The starting design is a 65-residue, three-helix minibinder set against an NADPH-dependent FMN reductase-like domain-containing protein from Bacillota. Every structure and binding outcome here comes from computation rather than experiment.

Target sequence: MSILFINSSPNHNGNTAKLARVLLAGHDYQTLDLADYKLYAYGQNFADDQLDDVMTEVAKADTIVIGSPVYWHNLNGLLRNFLDRQYGRVAPEFAGKRLFFLFQGQAPTPEILAAGEYTMSRFAGYYDMDYMGMAYNASQAKKLAKEV

Starting binder sequence: SYRWSFKEKLELIRKYVREELTKEQIARAIERYAKAVEKARAKGKEKLAKRLQAILEEIIKVYNE

Here is the predicted structure of the unmutated complex.
């Protein structure tokens, strides 16, 4: 059983990463920081694109934890872009894996939380993942950790 | 909650594979899906295996065009 934390926050040691440490307390896991990779937008074709490097790491894991800060009332751009890039990829790297979502913000509204969870649960369903739930603060992450 | 019809998913994959991928990329996709079907069956996940098998068969059909 291997766990990959995909961090979409530009801050490697920020509140999103702190929330992952709460969720994954007592578990070994690898961290993949999207900010460290050149991931161009869907439809942009540049030779130094690194999506394949990211997906190589995704393929190794049985459980994926995706963390995003709340930016402009939704997923941040790094995560949004990562999801868009899956559209053009005919490969089953996500299939059969578990997905946990961390959506961290300063007192996000119920509408913001619902929108983020809708997006990630629908992504999981489309890519044949087992959606395990969302946490948006430490209390929720401790509760969700029982499913890890 | 909204979900894609599986037929709609297969049609999107078929169109994308036909229009956007080279023969080499299609062959690699076939290899990846074949391994994923095998893995799903080894884990006893028959519903997942059937879905992945259907995708694999569509990709093979395009490859052989």
């Amino acid at each position: 059983m291997s766990i990959l934390f995909i961090n979409s926050s530009p801050n490697h040691n920020g509140n999103t990463a702190k929330l992952a440490r709460v969720l994954l307390a007592g578990h070994d896991y690898q961290t993949l920081d999207l900010a460290d990779y050149k991931l161009y937008a869907y439809g942009q074709n540049f030779a130094d694109d690194q999506l394949d490097d990211v997906m190589t790491e995704v393929a190794k894991a049985d459980t994926i934890v995706i963390g995003s800060p709340v930016y402009w009332h939704n997923l941040n751009g790094l995560l949004r872009n990562f999801l868009d890039r899956q559209y053009g990829r005919v490969a089953p790297e996500f299939a059969g894996k578990r997905l946990f979502f961390l959506f961290q913000g300063q007192a996000p509204t119920p509408e913001i939380l619902a929108a983020g969870e809708y997006t990630m649960s629908r992504f999981a369903g489309y890519y044949d993942m087992d959606y395990m739930g969302m946490a948006y603060n430490a209390s929720q992450a401790k509760k969700l950790a029982k499913e890890v | 909650s909204y979900r894609w019809s599986f037929k709609e998913k297969l049609e999107l994959i078929r169109k994308y594979v036909r229009e956007e991928l080279t023969k080499e990329q299609i062959a690699r996709a076939i290899e990846r899906y074949a391994k994923a079907v095998e893995k799903a069956r080894a884990k006893g996940k028959e519903k997942l295996a059937k879905r992945l098998q259907a995708i694999l068969e569509e990709i093979i059909k395009v490859y052989n065009e």

The binder covers two neighboring stretches of the target. On the first, binder residues Tyr16, Val17, Leu21, Tyr33 and Ile59 gather around target Val90, while binder Arg32, Tyr33 and Ala36 rest against target Pro92. On the second, binder Tyr2 meets target Arg122, binder Trp4 and Lys9 lean on target Tyr126, and binder Lys9 and Arg51 form salt bridges with target Asp128. This design is the first running best.

## Design 1: A36M+L52V

Benchmarked against the running best, the A36M+L52V variant ranks lower for predicted binding. Binder Ala36 in helix 2 originally touches target Pro92, and binder Leu52 in helix 3 touches target Ala95. The variant cannot be placed reliably, so its contacts are unknown. Methionine may crowd a spot suited to alanine, but the two edits cannot be separated.

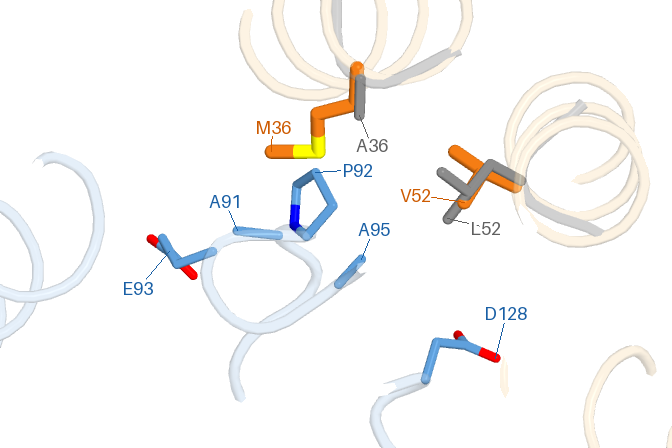
A36M+L52V overlaid on the earlier pose, with old side chains in gray, new ones in orange, and target residues including Pro92 and Ala95 in blue. Each close-up shows one of several predicted models, with close polar atoms joined by dashes; the text counts only contacts that most of the models share.

## Design 2: Y33L+L52R

The Y33L+L52R variant's predicted binding underperforms the running best. Helix 2 loses the ring that lies across target Val90, Ala91 and Pro92, and helix 3 gains a charge where leucine meets target Ala95. Either could disturb this nonpolar packing, though no dependable pose emerges to show it.

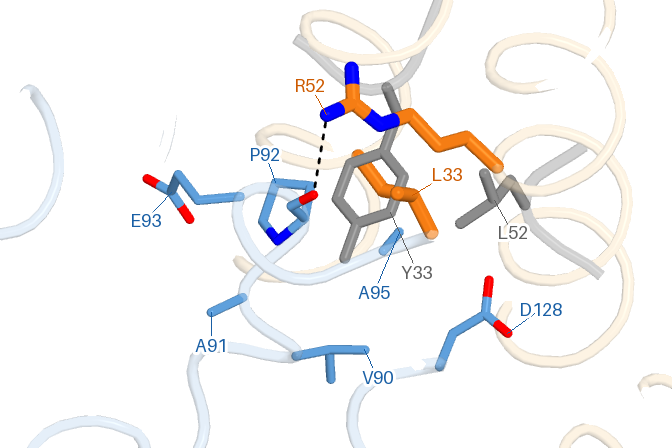
Y33L+L52R near target Val90, Pro92 and Ala95.

## Design 3: W4V+L48R

In the W4V+L48R variant, modelled recognition of the target is poorer. Binder Trp4, in the N-terminal loop, starts against target Tyr126, and binder Leu48, in helix 3, against target Ala95 and Asp128. Valine offers much less surface than tryptophan, and arginine needs the right geometry to benefit from a nearby acid. The variant's placement is too uncertain to tell which matters.

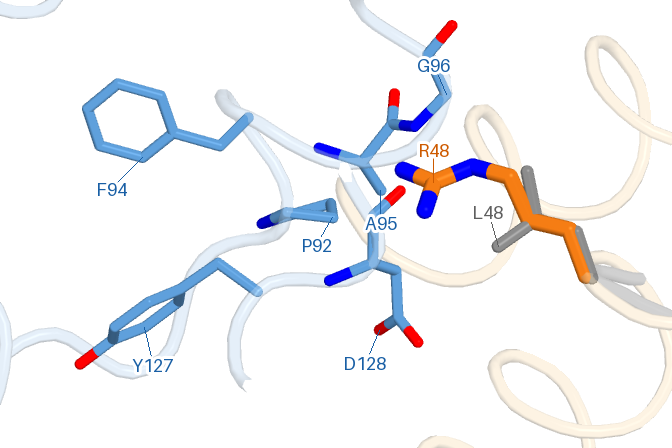
L48R overlaid on the earlier pose, near target Ala95, Gly96 and Asp128.

## Design 4: Y16F+I59L

The Y16F+I59L variant looks like neither a better nor a worse binder than the running best in the predictions, and is not kept. In helix 1, binder Phe16 still touches target Gly88 and Val90 but lacks the hydroxyl that hydrogen-bonds to the Gly88 backbone. In helix 3, binder Leu59 still reaches target Val90. The lost hydrogen bond appears dispensable.

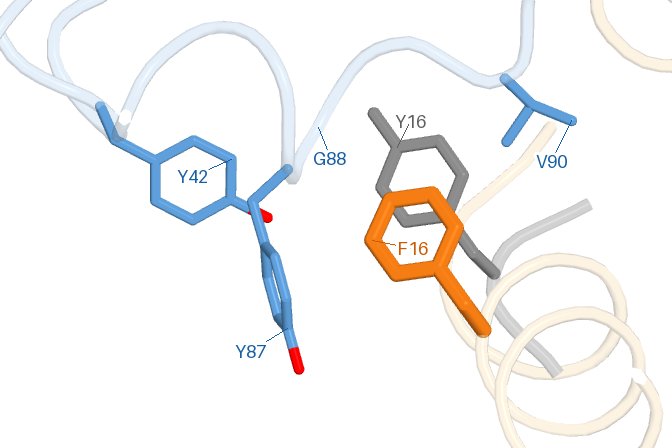
Y16F beside target Tyr87, Gly88 and Val90.

## Design 5: S5T+L52A

Benchmarked against the running best, the S5T+L52A variant ranks about equally for predicted binding, and is set aside. Binder loop position 5 has no lasting target contact either way, and binder Ala52 falls short of target Ala95. The pose shifts: binder Tyr2 picks up target Glu117, Ser121 and Tyr131, while binder Trp4 leaves target Tyr126 and binder Lys9 loses its hydrogen bond there. Gains and losses may roughly cancel.

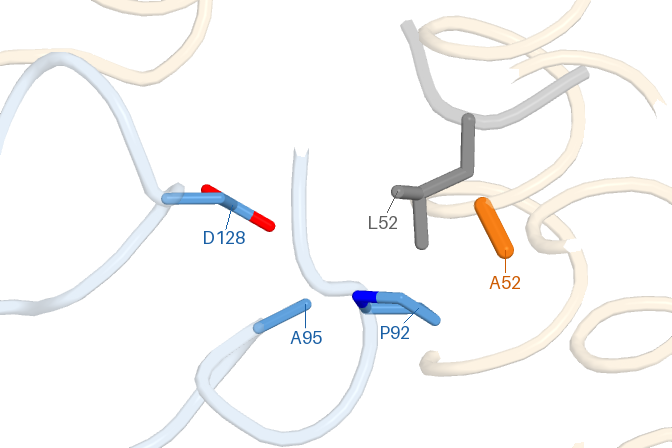
L52A with target Pro92, Ala95 and Asp128.

## Design 6: V17E+L21I

The V17E+L21I variant's computed binding falls below that of the running best. Binder Val17 in helix 1 and Leu21 in the following loop both start against target Val90. A carboxylate beside that greasy side chain is plausibly costly, but the variant has no trustworthy pose, and the branched isoleucine could also contribute.

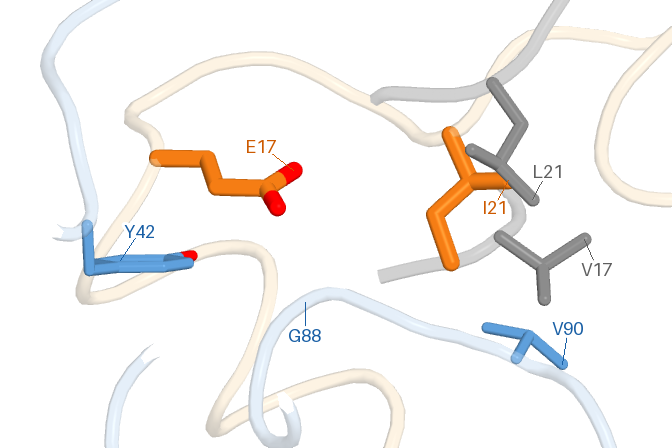
V17E+L21I overlaid on the earlier pose, near target Tyr42, Gly88 and Val90.

## Design 7: I59L

In the I59L variant, predicted recognition of the target is intact, with no gain to carry forward. Leucine sits against target Val90 just as isoleucine does. As in design 4, either nonpolar shape seems to serve at this helix 3 position.

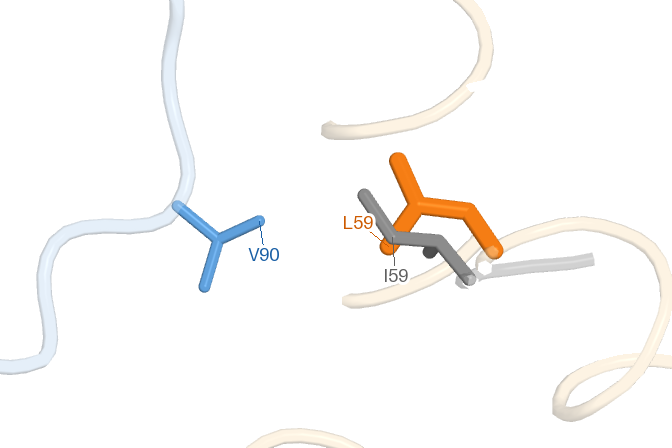
I59L next to target Val90.

## Design 8: K9H+Y16H

The K9H+Y16H variant is predicted to be a far better binder than the running best. Both edits lie in helix 1. Binder His9 gives up lysine's salt bridge to target Asp128 but still rests on target Tyr126 and hydrogen-bonds to its backbone. Binder His16 exchanges tyrosine's contacts with target Gly88 and Val90 for packing against target Tyr87 and a hydrogen bond to its backbone.

The neighbors adjust too: binder Trp4 gains target Gly125 and binder Glu20 gains target Tyr87, while binder Val17 and Leu21 come off target Val90. Compact rings that can both pack and hydrogen-bond may let the helix seat better, though this design cannot divide the credit. Both edits carry forward in the new running best.

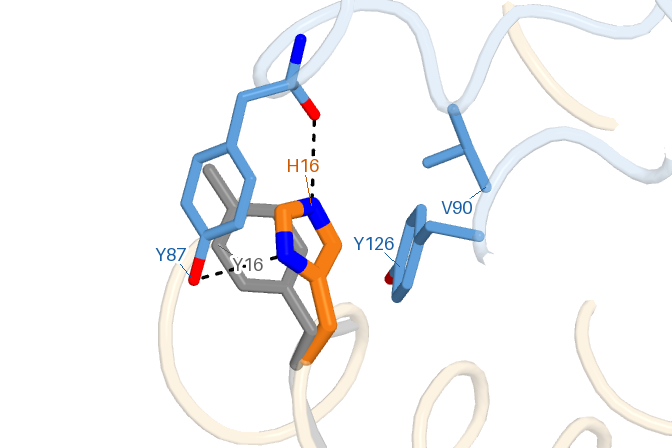
Y16H with the old binder overlaid on the new pose, beside target Tyr87, Val90 and Tyr126.

## Design 9: R32D

Benchmarked against the running best, the R32D variant ranks far lower for predicted binding. Binder Arg32 in helix 2 sits close to target Arg89, so charge alone would argue for an acid. Yet the arginine also lies along Arg89 and hydrogen-bonds to its backbone, whereas the short aspartate keeps only the contact with target Pro92. Binder Tyr33 also loses its hydrogen bond to target Val90. Reach and packing apparently outweigh the repulsion.

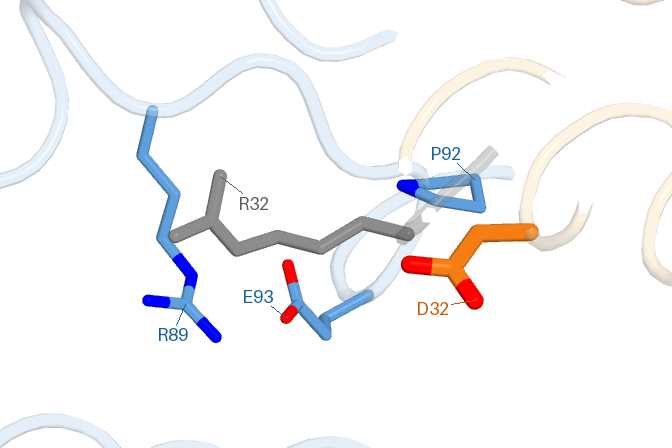
R32D beside target Arg89, Pro92 and Glu93.

## Design 10: I55R

The I55R variant's predicted binding outperforms the running best. Binder Ile55 in helix 3 has no consistent partner, while the longer arginine reaches target Asp128, packing against it and forming a salt bridge. This may replace the pairing given up with K9H. Elsewhere, the backbones of binder Ser1 and Tyr2 gain hydrogen bonds to target Arg122, although binder Arg32 loses its bond to target Arg89. I55R joins K9H+Y16H in the running best.

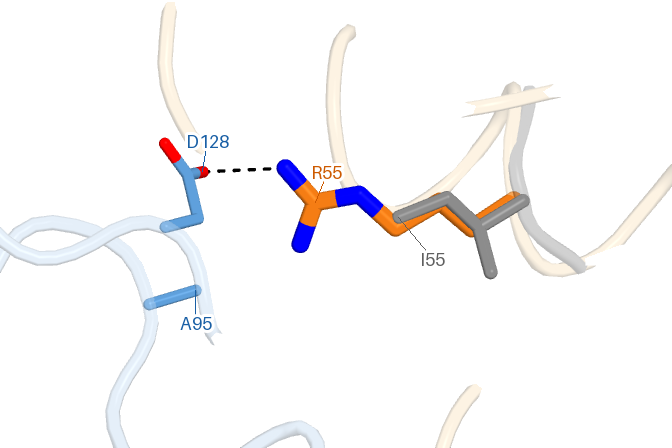
I55R with target Ala95 and Asp128.

## Design 11: H9L

In the H9L variant, computed recognition of the target is far poorer. Leucine's side chain cannot make the hydrogen bond that binder His9 offers the backbone of target Tyr126, and the variant finds no convincing placement. Nonpolar bulk alone seems insufficient here.

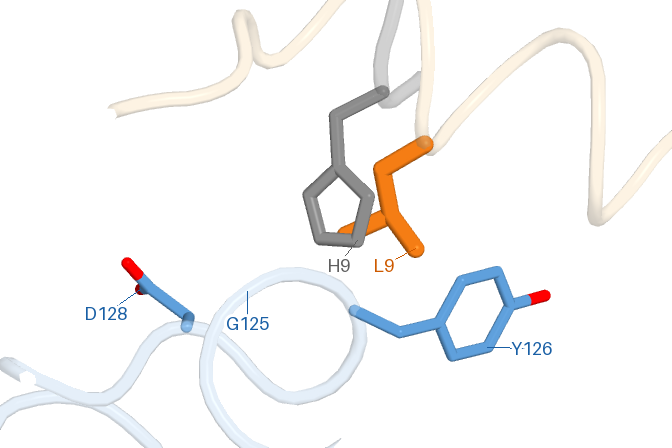
H9L overlaid on the earlier pose, near target Gly125, Tyr126 and Asp128.

## Design 12: Y2L+Y33H

The Y2L+Y33H variant looks like a worse binder than the running best in the predictions. Binder Tyr2, in the N-terminal loop, spans target Ser121, Gly125 and Tyr131 and makes hydrogen bonds with Arg122 and Tyr131. Leucine retains only Ser121, and neighboring binder Arg3 loses its salt bridge to target Asp128. Binder His33 preserves tyrosine's contacts with target Val90 and Pro92. That points toward the loop as the cause, without isolating it.

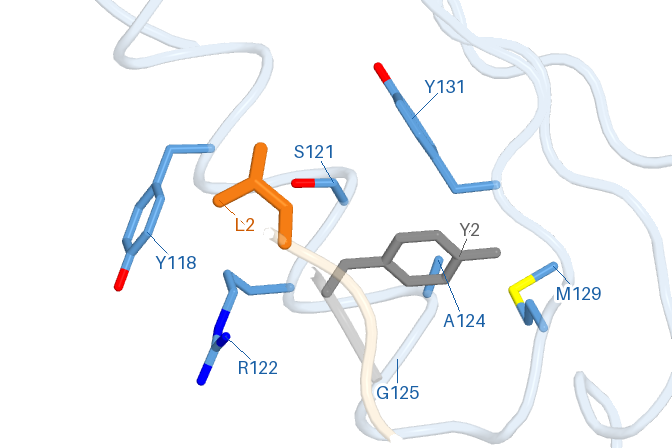
Y2L among target Ser121, Arg122, Gly125 and Tyr131.

## Design 13: E20D+Y33H

Benchmarked against the running best, the E20D+Y33H variant ranks lower for predicted binding. In helix 1, binder Asp20 keeps glutamate's packing and hydrogen bond with target Tyr87. Binder His33 still touches target Val90 and Pro92, but this time misses the Val90 backbone hydrogen bond. The binder's N-terminus also loses its bonds to target Arg122. The shorter side chains may alter how the binder sits, though neither can be singled out.

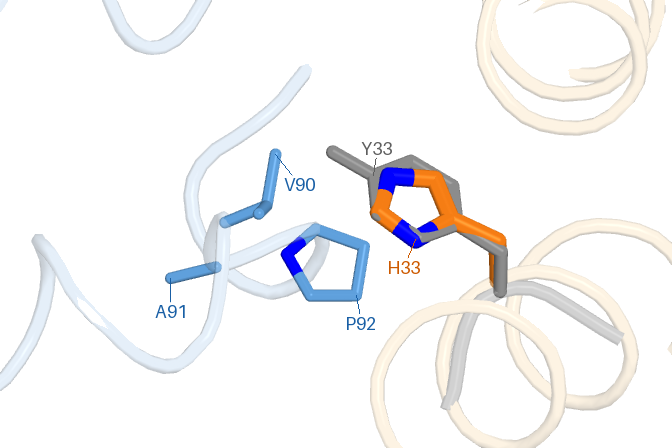
Y33H beside target Val90, Ala91 and Pro92.

## Design 14: H9K

The H9K variant's modelled binding underperforms the running best. Restoring lysine recovers the salt bridge to target Asp128 and keeps the packing against target Tyr126, but the hydrogen bond moves from the Tyr126 backbone to that of Gly125. Binder Arg3 meanwhile loses its own bridge to target Asp128. This reversal shows that histidine contributes in its own right, perhaps because its ring positions the hydrogen bond better than a flexible chain does.

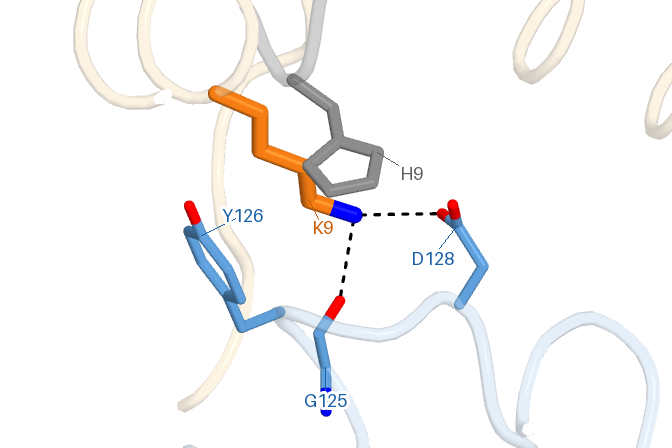
H9K with target Gly125, Tyr126 and Asp128.

## Design 15: Q25F+R51V

In the Q25F+R51V variant, predicted recognition of the target is far poorer. Binder Gln25 in helix 2 only grazes target Tyr42 and Gly88, while binder Arg51 in helix 3 pairs with target Asp128. Valine cannot make that salt bridge, and phenylalanine may be too bulky for its spot. Without a reliable model of the complex, both explanations remain open.

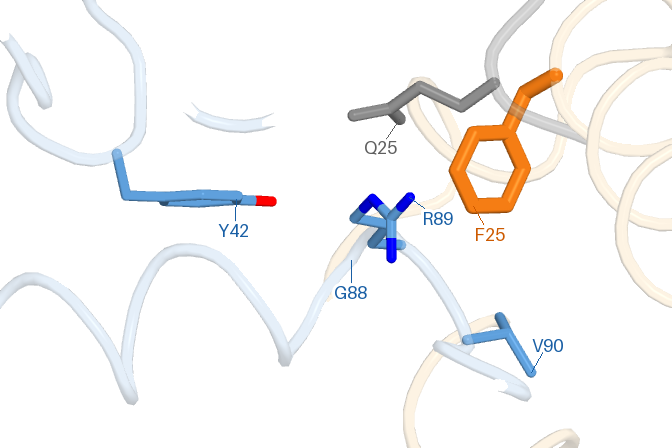
Q25F near target Tyr42, Gly88 and Arg89.

## Design 16: W4M

The W4M variant is expected to be a worse binder than the running best. The broad ring of binder Trp4 covers target Arg122, Gly125 and Tyr126, whereas methionine holds no stable contact. Binder Ser1 and Tyr2 also lose their backbone hydrogen bonds to target Arg122, suggesting that tryptophan helps hold the loop in this arrangement.

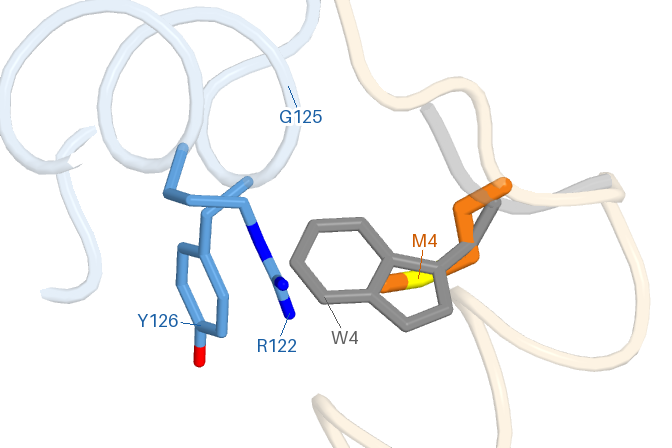
W4M beside target Arg122, Gly125 and Tyr126.

## Design 17: Y2R+L52F

Benchmarked against the running best, the Y2R+L52F variant ranks far lower for predicted binding. Binder Arg2 gives up tyrosine's packing and hydrogen bonds and merely brushes target Arg122, a like charge. Binder Phe52 makes fuller contact with target Pro92 and Ala95 than leucine does. Losing the tyrosine is the likelier cause, in line with design 12, although a cost from phenylalanine cannot be excluded.

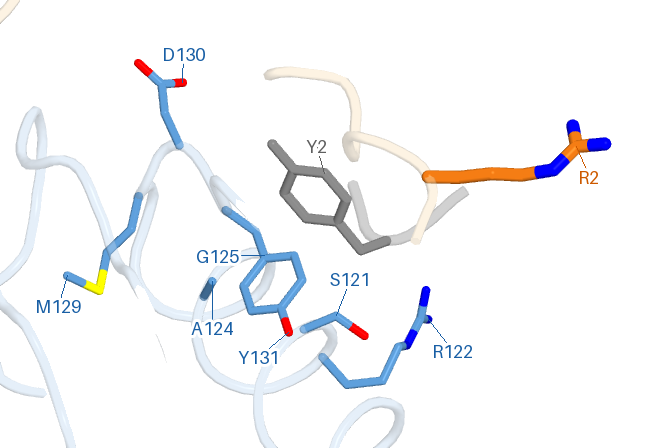
Y2R among target Ser121, Arg122, Gly125 and Tyr131.

## Design 18: W4M+Y33N

The W4M+Y33N variant's predicted binding parallels the running best, and the edits are not kept. Binder Met4 touches only target Gly125. Binder Asn33 stops packing against target Val90 but keeps the hydrogen bond to its backbone and the contact with Pro92. The N-terminal loop trades its bonds to target Arg122 for contacts along target Asp130 to Met132, including a backbone-to-backbone hydrogen bond between binder Tyr2 and target Tyr131. Since W4M alone fares worse, Y33N seems to compensate, but its local contacts do not explain how.

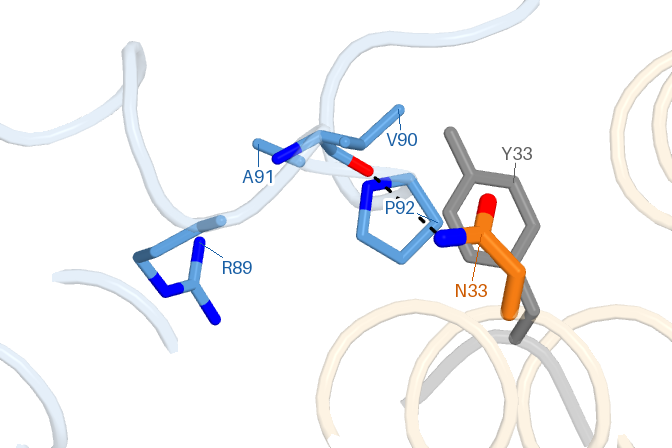
Y33N beside target Arg89, Val90 and Pro92.

## The final design

The best design overall is design 10, carrying K9H+Y16H+I55R. Its predicted binding is far better than that of the start, and its interface is modelled with confidence.

Final binder sequence: SYRWSFKEHLELIRKHVREELTKEQIARAIERYAKAVEKARAKGKEKLAKRLQARLEEIIKVYNE

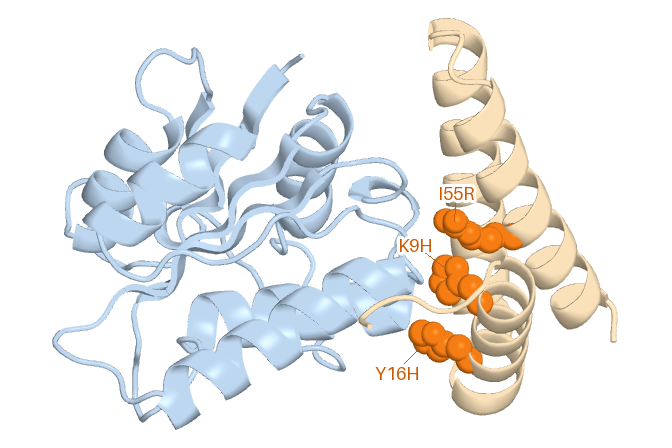
The whole final complex, with the target in pale blue, the binder in pale orange and the K9H+Y16H+I55R side chains as orange spheres.

## What this target wants

The predictions favor side chains that pack against the target while hydrogen-bonding to its backbone. In helix 1, binder His9 does this at target Tyr126 and is preferred to lysine and, by a wide margin, to leucine. Binder His16 does the same at target Tyr87, supported by binder Glu20, though its separate contribution is untested.

Around target Arg89 to Pro92, the favored binder keeps the long Arg32, nonpolar Ile13 and Leu21, and small Ala36. Binder Tyr33 adds packing and a hydrogen bond to the target backbone, with asparagine tolerated alongside W4M. Target Asp128 is well served by long, positive side chains: binder Arg55 improves predicted binding on its own, joining Arg3 and Arg51. In the N-terminal loop, aromatic Tyr2 and Trp4 cover the target helix from Ser121 to Tyr126. Binder position 59 accepts leucine or isoleucine in the starting design.

The predictions argue most directly against leucine at binder position 9, aspartate at 32 chosen for charge alone, and methionine at 4 as a lone edit. Paired edits add more tentative warnings against replacing binder Tyr2 or Arg51, adding bulk at binder positions 25 or 36, and placing an acid at binder position 17 near target Val90.